The target is thymidylate kinase (dtmk-1) from Caenorhabditis elegans.

Target sequence: MATDQKRGLLIVFEGLDRSGKSTQAKRLVESINKKSTESGDASSSPSAVLQAFPDRSSSIGKLIDQYLRKEIDMDEHALHLLFSADRFSKNQMIRDNIAKGIDVICDRYCYSGVAYSLAKGLPEQWVRSSDVGLPKPDAVLFFDVSPEVAAQRGGFGEERLETATIQQKVAAVMPTLRDDAYWKTVNADGDLDSVEKNVFRIYENLDREKPFESLEKI

Starting antibody Fv, numbered sequentially along each chain: VH: QITLKESGPTLVKPTQTLTLTCTVSGFSLSSYGVHWIRQPPGKALEWLGVIYSGGSTDYNAAFMSRLTITKDNSKNQVVLTMNNMDPVDTATYYCARKGYYGWGSYFDYWGQGTLVTVSS VL: DIQMTQSPSSLSASVGDRVTITCKASQDIYDYVAWYQQKPGKAPKLLIYYASNLETGVPDRFSGSGYGTDFTFTISSLQPEDIATYFCQQYDNYPLTFGQGTKLEIK

Here is the predicted structure of the unmutated complex.
Amino acid sequence: MATDQKRGLLIVFEGLDRSGKSTQAKRLVESINKKSTESGDASSSPSAVLQAFPDRSSSIGKLIDQYLRKEIDMDEHALHLLFSADRFSKNQMIRDNIAKGIDVICDRYCYSGVAYSLAKGLPEQWVRSSDVGLPKPDAVLFFDVSPEVAAQRGGFGEERLETATIQQKVAAVMPTLRDDAYWKTVNADGDLDSVEKNVFRIYENLDREKPFESLEKI
Amino acid sequence: QITLKESGPTLVKPTQTLTLTCTVSGFSLSSYGVHWIRQPPGKALEWLGVIYSGGSTDYNAAFMSRLTITKDNSKNQVVLTMNNMDPVDTATYYCARKGYYGWGSYFDYWGQGTLVTVSS
Amino acid sequence: DIQMTQSPSSLSASVGDRVTITCKASQDIYDYVAWYQQKPGKAPKLLIYYASNLETGVPDRFSGSGYGTDFTFTISSLQPEDIATYFCQQYDNYPLTFGQGTKLEIK
């Protein structure tokens, strides 16, 4: 038992803009890799990797980036499919890392894709179908902020999907995607260090013994 | 106002099947999982199982051979079914809502409980 | 299964006294502990979660502390309405388990 190779975890960070999730995703990856080095595990590969979606460095992601920077317009159905295609372009990389025992920490995933497209009024069944077959997360950490703290953090959005109107609609949709069997709500009202401690606590308690699965429904 | 309320028979004979219904209000079963917990008279609480908001379940291994939890989101109802009841199963049965933050299964709202007596 | 050993099993104290109740877990459960108050014939009421966080609406005379295996629940100044049984719960791993409780009486 103690010598069995354990698979990696797929951990997804979701939340509204200004929730601190991206910072916390980076911190978690750094903490996992630091702890692995300190425990004396001799490996040439990292114990965790960060994957942001959209991946703005990829061919698909560069096109999405142009849309988000207001450099181009595109049909909302086409945009939705490009976000989904961006995720599928990393499907094998995610599966390969998990099989090697490497944790994959995603900054956004299909839940963002669904929530934003539903917020724009696209048909629900169509929107929910495009990501079926992606790897199922072992956990979704959803970063929730109180209205009081969010008001203090308020910011002016520079990109197309960063307006208060869109964020409000996304906030209304996200709870409909929740499944508390694997969604973990993170109280993001605290300072960065206290939230980081809570995030790491959730990470340590995840079960690696369950089979790695694909999404069947969203 | 968030509420949970247990309903069902208060007297069951040995070997019979117990069916209890938890009716919820003030929150959606599509958003929160619901747990069943029992308390034998004068004894500690015993966790029985959970049905999550997505519909999957986890059961206490000590009871899983005779325990089923189901739900109907549109009726706001969670149903506990426990087969082959025995006098040692006499207890107050509660349903409770899992707290919102973290993965932790601590219970922020409880039903009032229903005493189920198992005797011939 | 994770055992939660609670002490004392019963306790008598006067109004205004400081009351301390402990729970010990059979293994490291970090801070995944909740504390409940249960009055006779009533459902448990959540007081404390994650070992030390006070639930909304709970008076600040209640507090909790601990990490790892040893956990403490304190009432800083006992009030007449605090007559109840108090117990801890771990939620680090299934099955969820509870302490057997401390019956608190006022002299």

All structures and outcomes here are computed predictions, unverified by measurement.

## Mutant 1

Is VH G102L with VL Y50D beneficial, detrimental or neutral? Probably detrimental to predicted binding, so the starting design remains the reference, the best so far.

VH G102 makes a backbone-to-backbone hydrogen bond with target T185, while VL Y50 has no stable contact. The mutant cannot be placed reliably on the target. Nonpolar leucine may suit this partly polar site poorly, but neither mutation is tested alone.

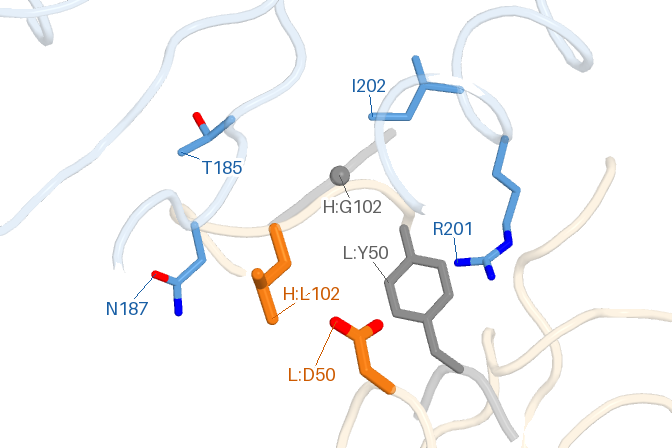
VH G102L and VL Y50D near target T185, N187, R201 and I202, with old side chains gray, new ones orange and target residues blue. In every panel, a dashed line is a polar contact in that particular model; the text follows the consensus of the predictions, so the two can differ.

## Mutant 2

Does VL Y50D/N53R/Y91H help or harm binding? It is predicted to help greatly, and becomes the reference.

None of the old side chains touches the target consistently, and of the new ones only VL R53 grazes it, at target N198. Elsewhere, VH G54, Y100 and Y101 gain hydrogen bonds to target K217, T185 and D144 respectively, while VL Y32 leaves target R201. The benefit may be indirect, arising from how the loops sit.

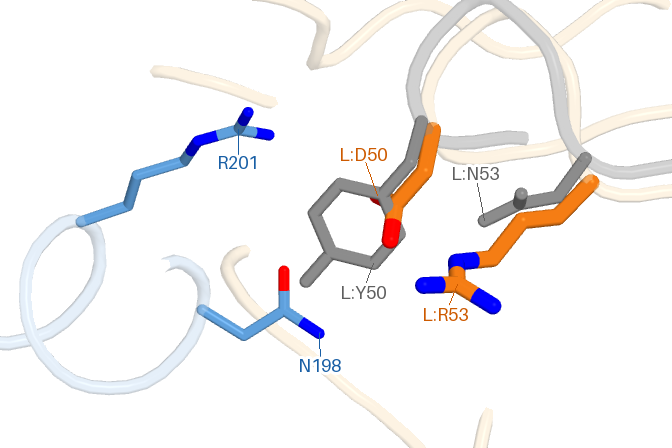
VL Y50D/N53R with target N198 and R201.

## Mutant 3

VH W103N: good idea or bad? Neither, really. Predicted binding holds steady, and the reference stays.

The tryptophan rests against target K184, I202, N205 and L206. Asparagine keeps only target K184 but adds a hydrogen bond to it, which may offset the lost hydrophobic contact.

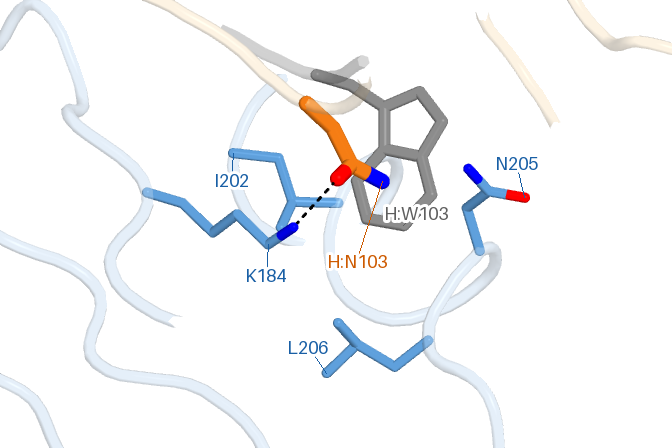
VH W103N with target K184, I202, N205 and L206.

## Mutant 4

Should VL R53N/H91Y/L96W bind worse than the reference? Yes, it is predicted to, and is not kept.

VL R53N gives up a faint contact with target N198, while VL positions 91 and 96 have no lasting contact before or after. Hydrogen bonds from VH G54 to target K217 and from VH K98 to the target D180 backbone disappear, suggesting an indirect disturbance of the VH loops.

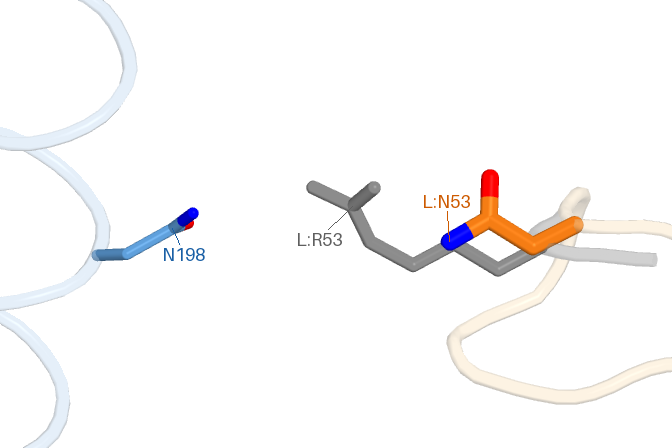
VL R53N beside target N198.

## Mutant 5

Would one anticipate weaker binding from VH S105N with VL R53N/H91Y? Yes, weaker binding is predicted, and the reference stands.

Neither serine nor asparagine at VH 105 engages the target. The contacts of VL R53 with target N198 and VH G54 with target K217 vanish again. The two reversions shared with mutant 4 are the likely suspects.

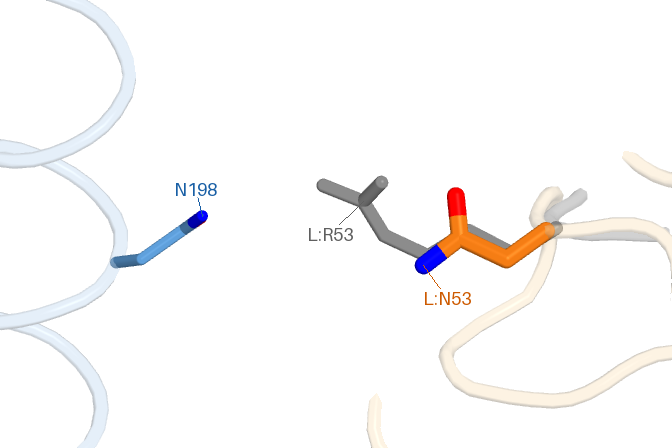
VL R53N with target N198.

## Mutant 6

Which label fits VH S53T with VL R53N/H91Y: beneficial, detrimental or neutral? Strongly detrimental in the prediction, so it is dropped.

VH S53 hydrogen-bonds to both the backbone and side chain of target D180. Threonine keeps the hydroxyl, but its extra methyl may crowd this close fit. That is tentative, since the mutant has no dependable modelled position and also carries the suspect VL reversions.

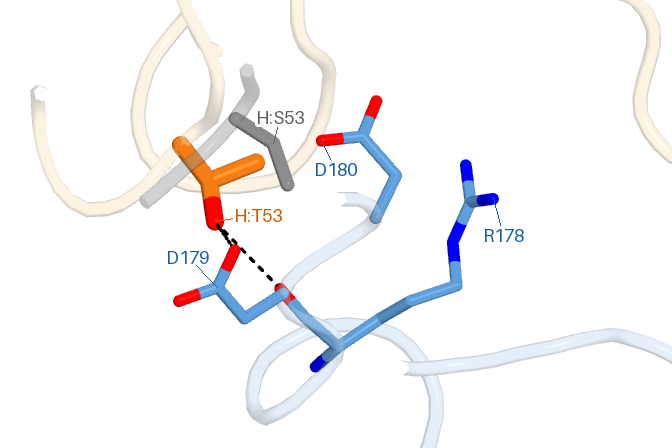
VH S53T with target R178, D179 and D180.

## Mutant 7

Plainly, does VH S31T/H35N with VL R53N help or harm? It helps predicted binding, and all three mutations enter the reference.

VH 31 keeps its backbone hydrogen bond to target R178, and VH 35 has no stable contact in either form. VH Y100 takes over from VH Y101 in bonding to target D144, and VL Y30 meets target R208. No single mutation can be credited, but the light touch of VL R53 on target N198 appears dispensable.

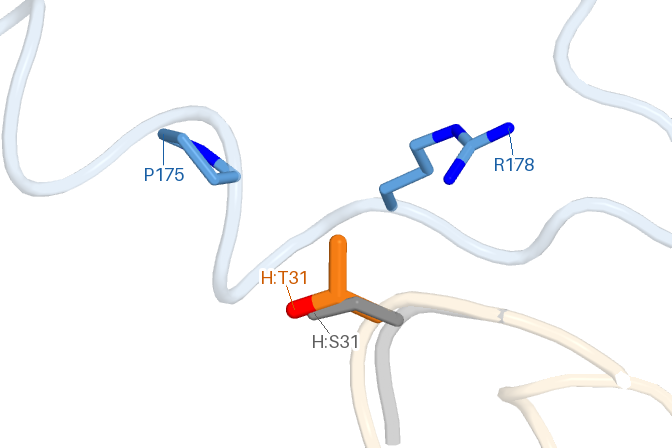
VH S31T with target P175 and R178.

## Mutant 8

VH N35H with VL H91Y: good idea or bad? Predicted binding drops sharply, so the reference is unchanged.

Neither position holds the target directly, before or after. Yet VH Y100 loses its hydrogen bond to target D144, and target R208 loses both VL Y30 and a salt bridge with VL D92. The mutated positions typically lie where VH meets VL, so the larger residues may displace the binding loops.

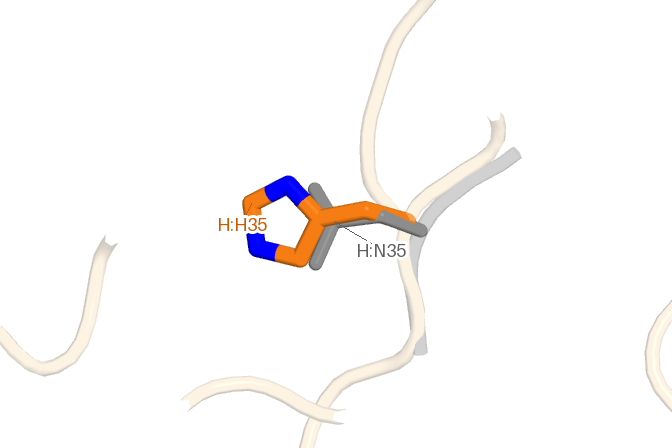
VH N35H, with no target residue close enough to draw.

## Mutant 9

Should VL L96W bind worse than the reference? No, it is predicted to bind about the same, and leucine stays.

Neither side chain has a consistent target partner. Target D144 switches from VH Y100 to VH Y101, VL Y30 gains a hydrogen bond to target R208, and VL D31 loses its salt bridge with target R201. These exchanges may roughly cancel.

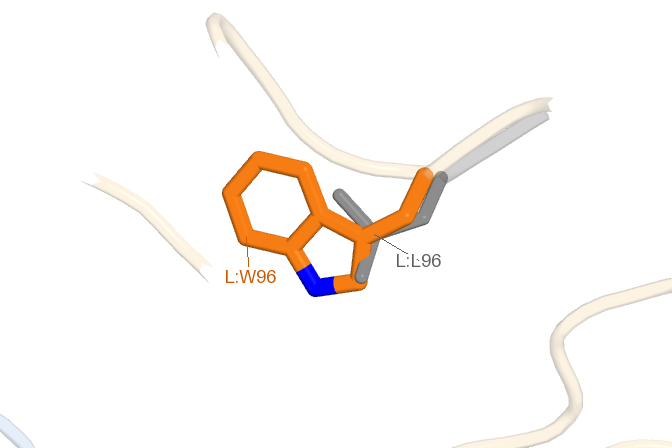
VL L96W, with no target residue near enough to show.

## Mutant 10

Would one anticipate weaker binding from VH T31S with VL N93S? No, comparable binding is expected, and the reference holds.

VH 31 bonds to target R178 through its backbone, which serine supplies as well as threonine. VL N93 only brushes target E209, so serine probably sacrifices little by losing that contact. Other VL contacts shift from target R208 toward target N205.

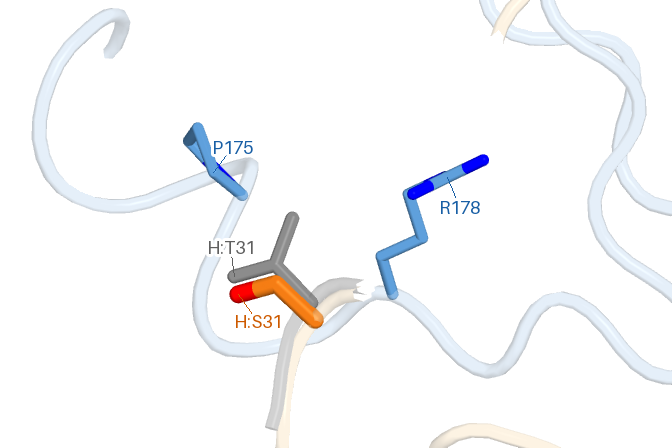
VH T31S with target P175 and R178.

## Mutant 11

Is VH T31N/N35H with VL H91Y beneficial, detrimental or neutral? Highly detrimental to computed binding, and it is set aside.

VH N31 preserves the backbone bond to target R178, and the other two positions still lack stable contacts. Packing against target D180, V186 and R208 is reduced. Mutant 8 suffers similarly without VH T31N, which points to the shared pair of reversions.

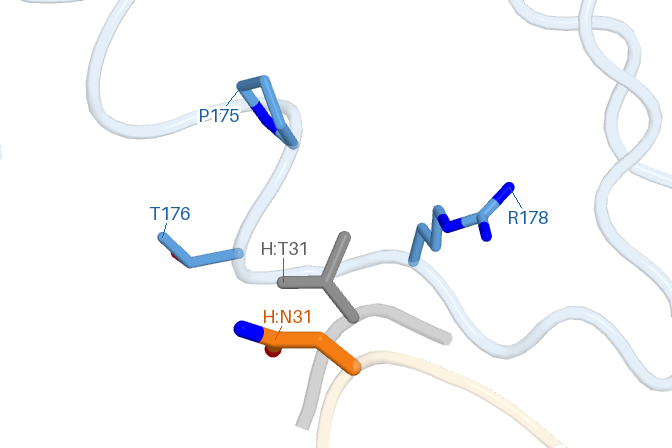
VH T31N with target P175, T176 and R178.

## Mutant 12

Does VH T31S/G102N help or harm? It is predicted to help slightly, and becomes the reference.

VH N102 retains glycine's backbone bond to target T185, while its side chain hydrogen-bonds to target N198 and lies against target I202. VH S31 keeps target R178 and adds a hydrogen bond to the target P175 backbone. A small amide seems well matched to the mixed polar and nonpolar surface facing VH 102, though its contribution is not isolated.

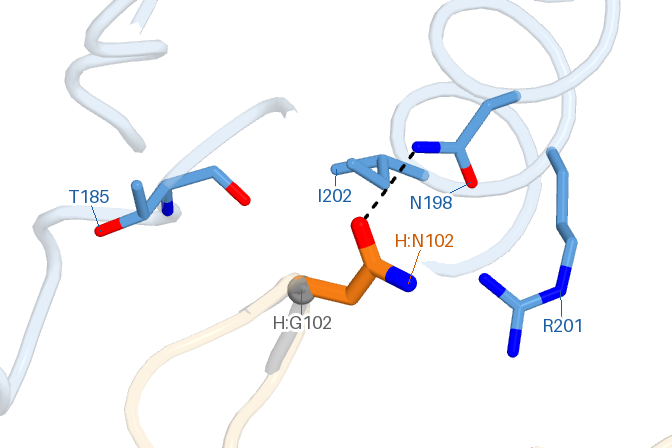
VH G102N with target T185, N198, R201 and I202.

## Mutant 13

VH N102G/S105D with VL D50E: good idea or bad? Neither. Modelled binding is about level, and the reference remains.

Glycine keeps the bond to target T185 but gives up target N198 and I202, and VH 105 stays unengaged. In the reference, VL D50 forms a salt bridge with target R201, which the longer glutamate only skims. A new hydrogen bond from VH K98 to the target D180 backbone may compensate, but the contacts do not fully explain the result.

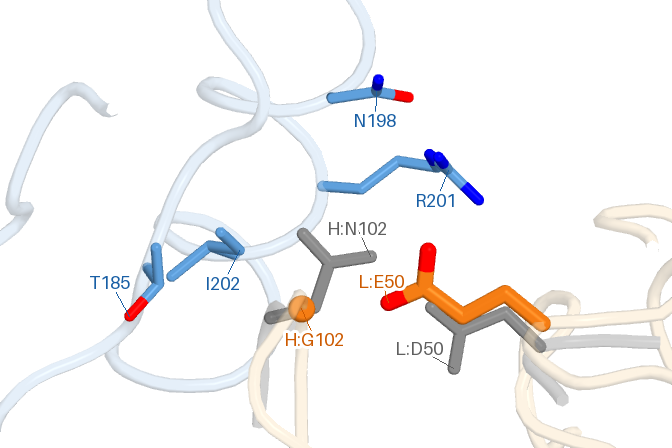
VH N102G and VL D50E with target T185, N198, R201 and I202.

## Mutant 14

Should VH S31I with VL Y30H bind worse than the reference? Yes, far worse by prediction, so it is not kept.

VH S31 hydrogen-bonds to target P175 and R178, whereas VL Y30 scarcely reaches target N205. Isoleucine is bulky and lacks the polar group of the other residues tried at VH 31, which may matter. However, the mutant yields no trustworthy complex, and either mutation could be responsible.

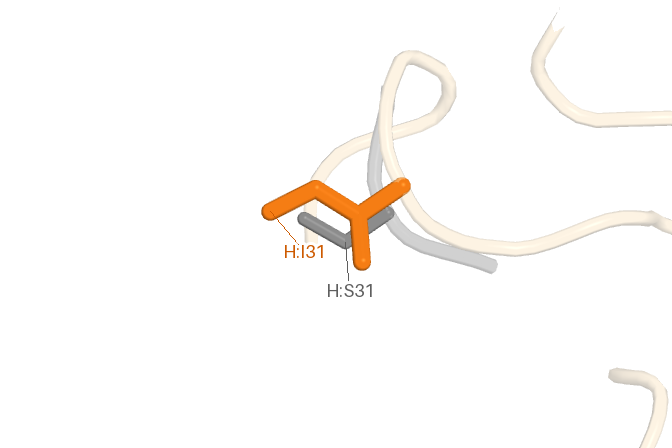
VH S31I, with the old binder overlaid on the new pose and no target residue close enough to draw.

## The resulting design

The best design overall is mutant 12, predicted to bind far better than the start. It differs from the start by VH H35N/G102N and VL Y50D/Y91H.

Final sequence: VH: QITLKESGPTLVKPTQTLTLTCTVSGFSLSSYGVNWIRQPPGKALEWLGVIYSGGSTDYNAAFMSRLTITKDNSKNQVVLTMNNMDPVDTATYYCARKGYYNWGSYFDYWGQGTLVTVSS VL: DIQMTQSPSSLSASVGDRVTITCKASQDIYDYVAWYQQKPGKAPKLLIYDASNLETGVPDRFSGSGYGTDFTFTISSLQPEDIATYFCQQHDNYPLTFGQGTKLEIK

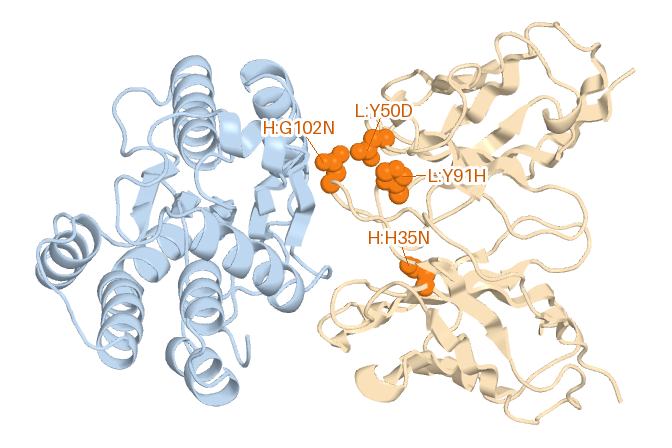
The whole final complex, with the target pale blue, the binder pale orange and side chains that differ from the start as orange spheres.

## What the target wants

At the target loop from R178 to A181, the predictions favor small residues that hydrogen-bond at close range: serine or threonine at VH 31, serine at VH 53, and the backbones of VH G33 and G54. VH Y52 adds aromatic packing.

VH Y100 and Y101 together cover target D144, T185 and N187. VH 102 pairs with the target T185 backbone as either glycine or asparagine, the latter also reaching target N198. VH W103 spans target K184 and the neighboring helix, although asparagine fares comparably. Target R201 is met by the acidic VL D31 and D50 and the aromatic VL Y32.

Behind these contacts, the predictions favor asparagine at VH 35 with histidine at VL 91. They argue against restoring VL Y91, especially alongside VH H35. They also suggest caution with VH S53T, VH S31I, VL Y30H and, less certainly, VH G102L, each tested only in combination.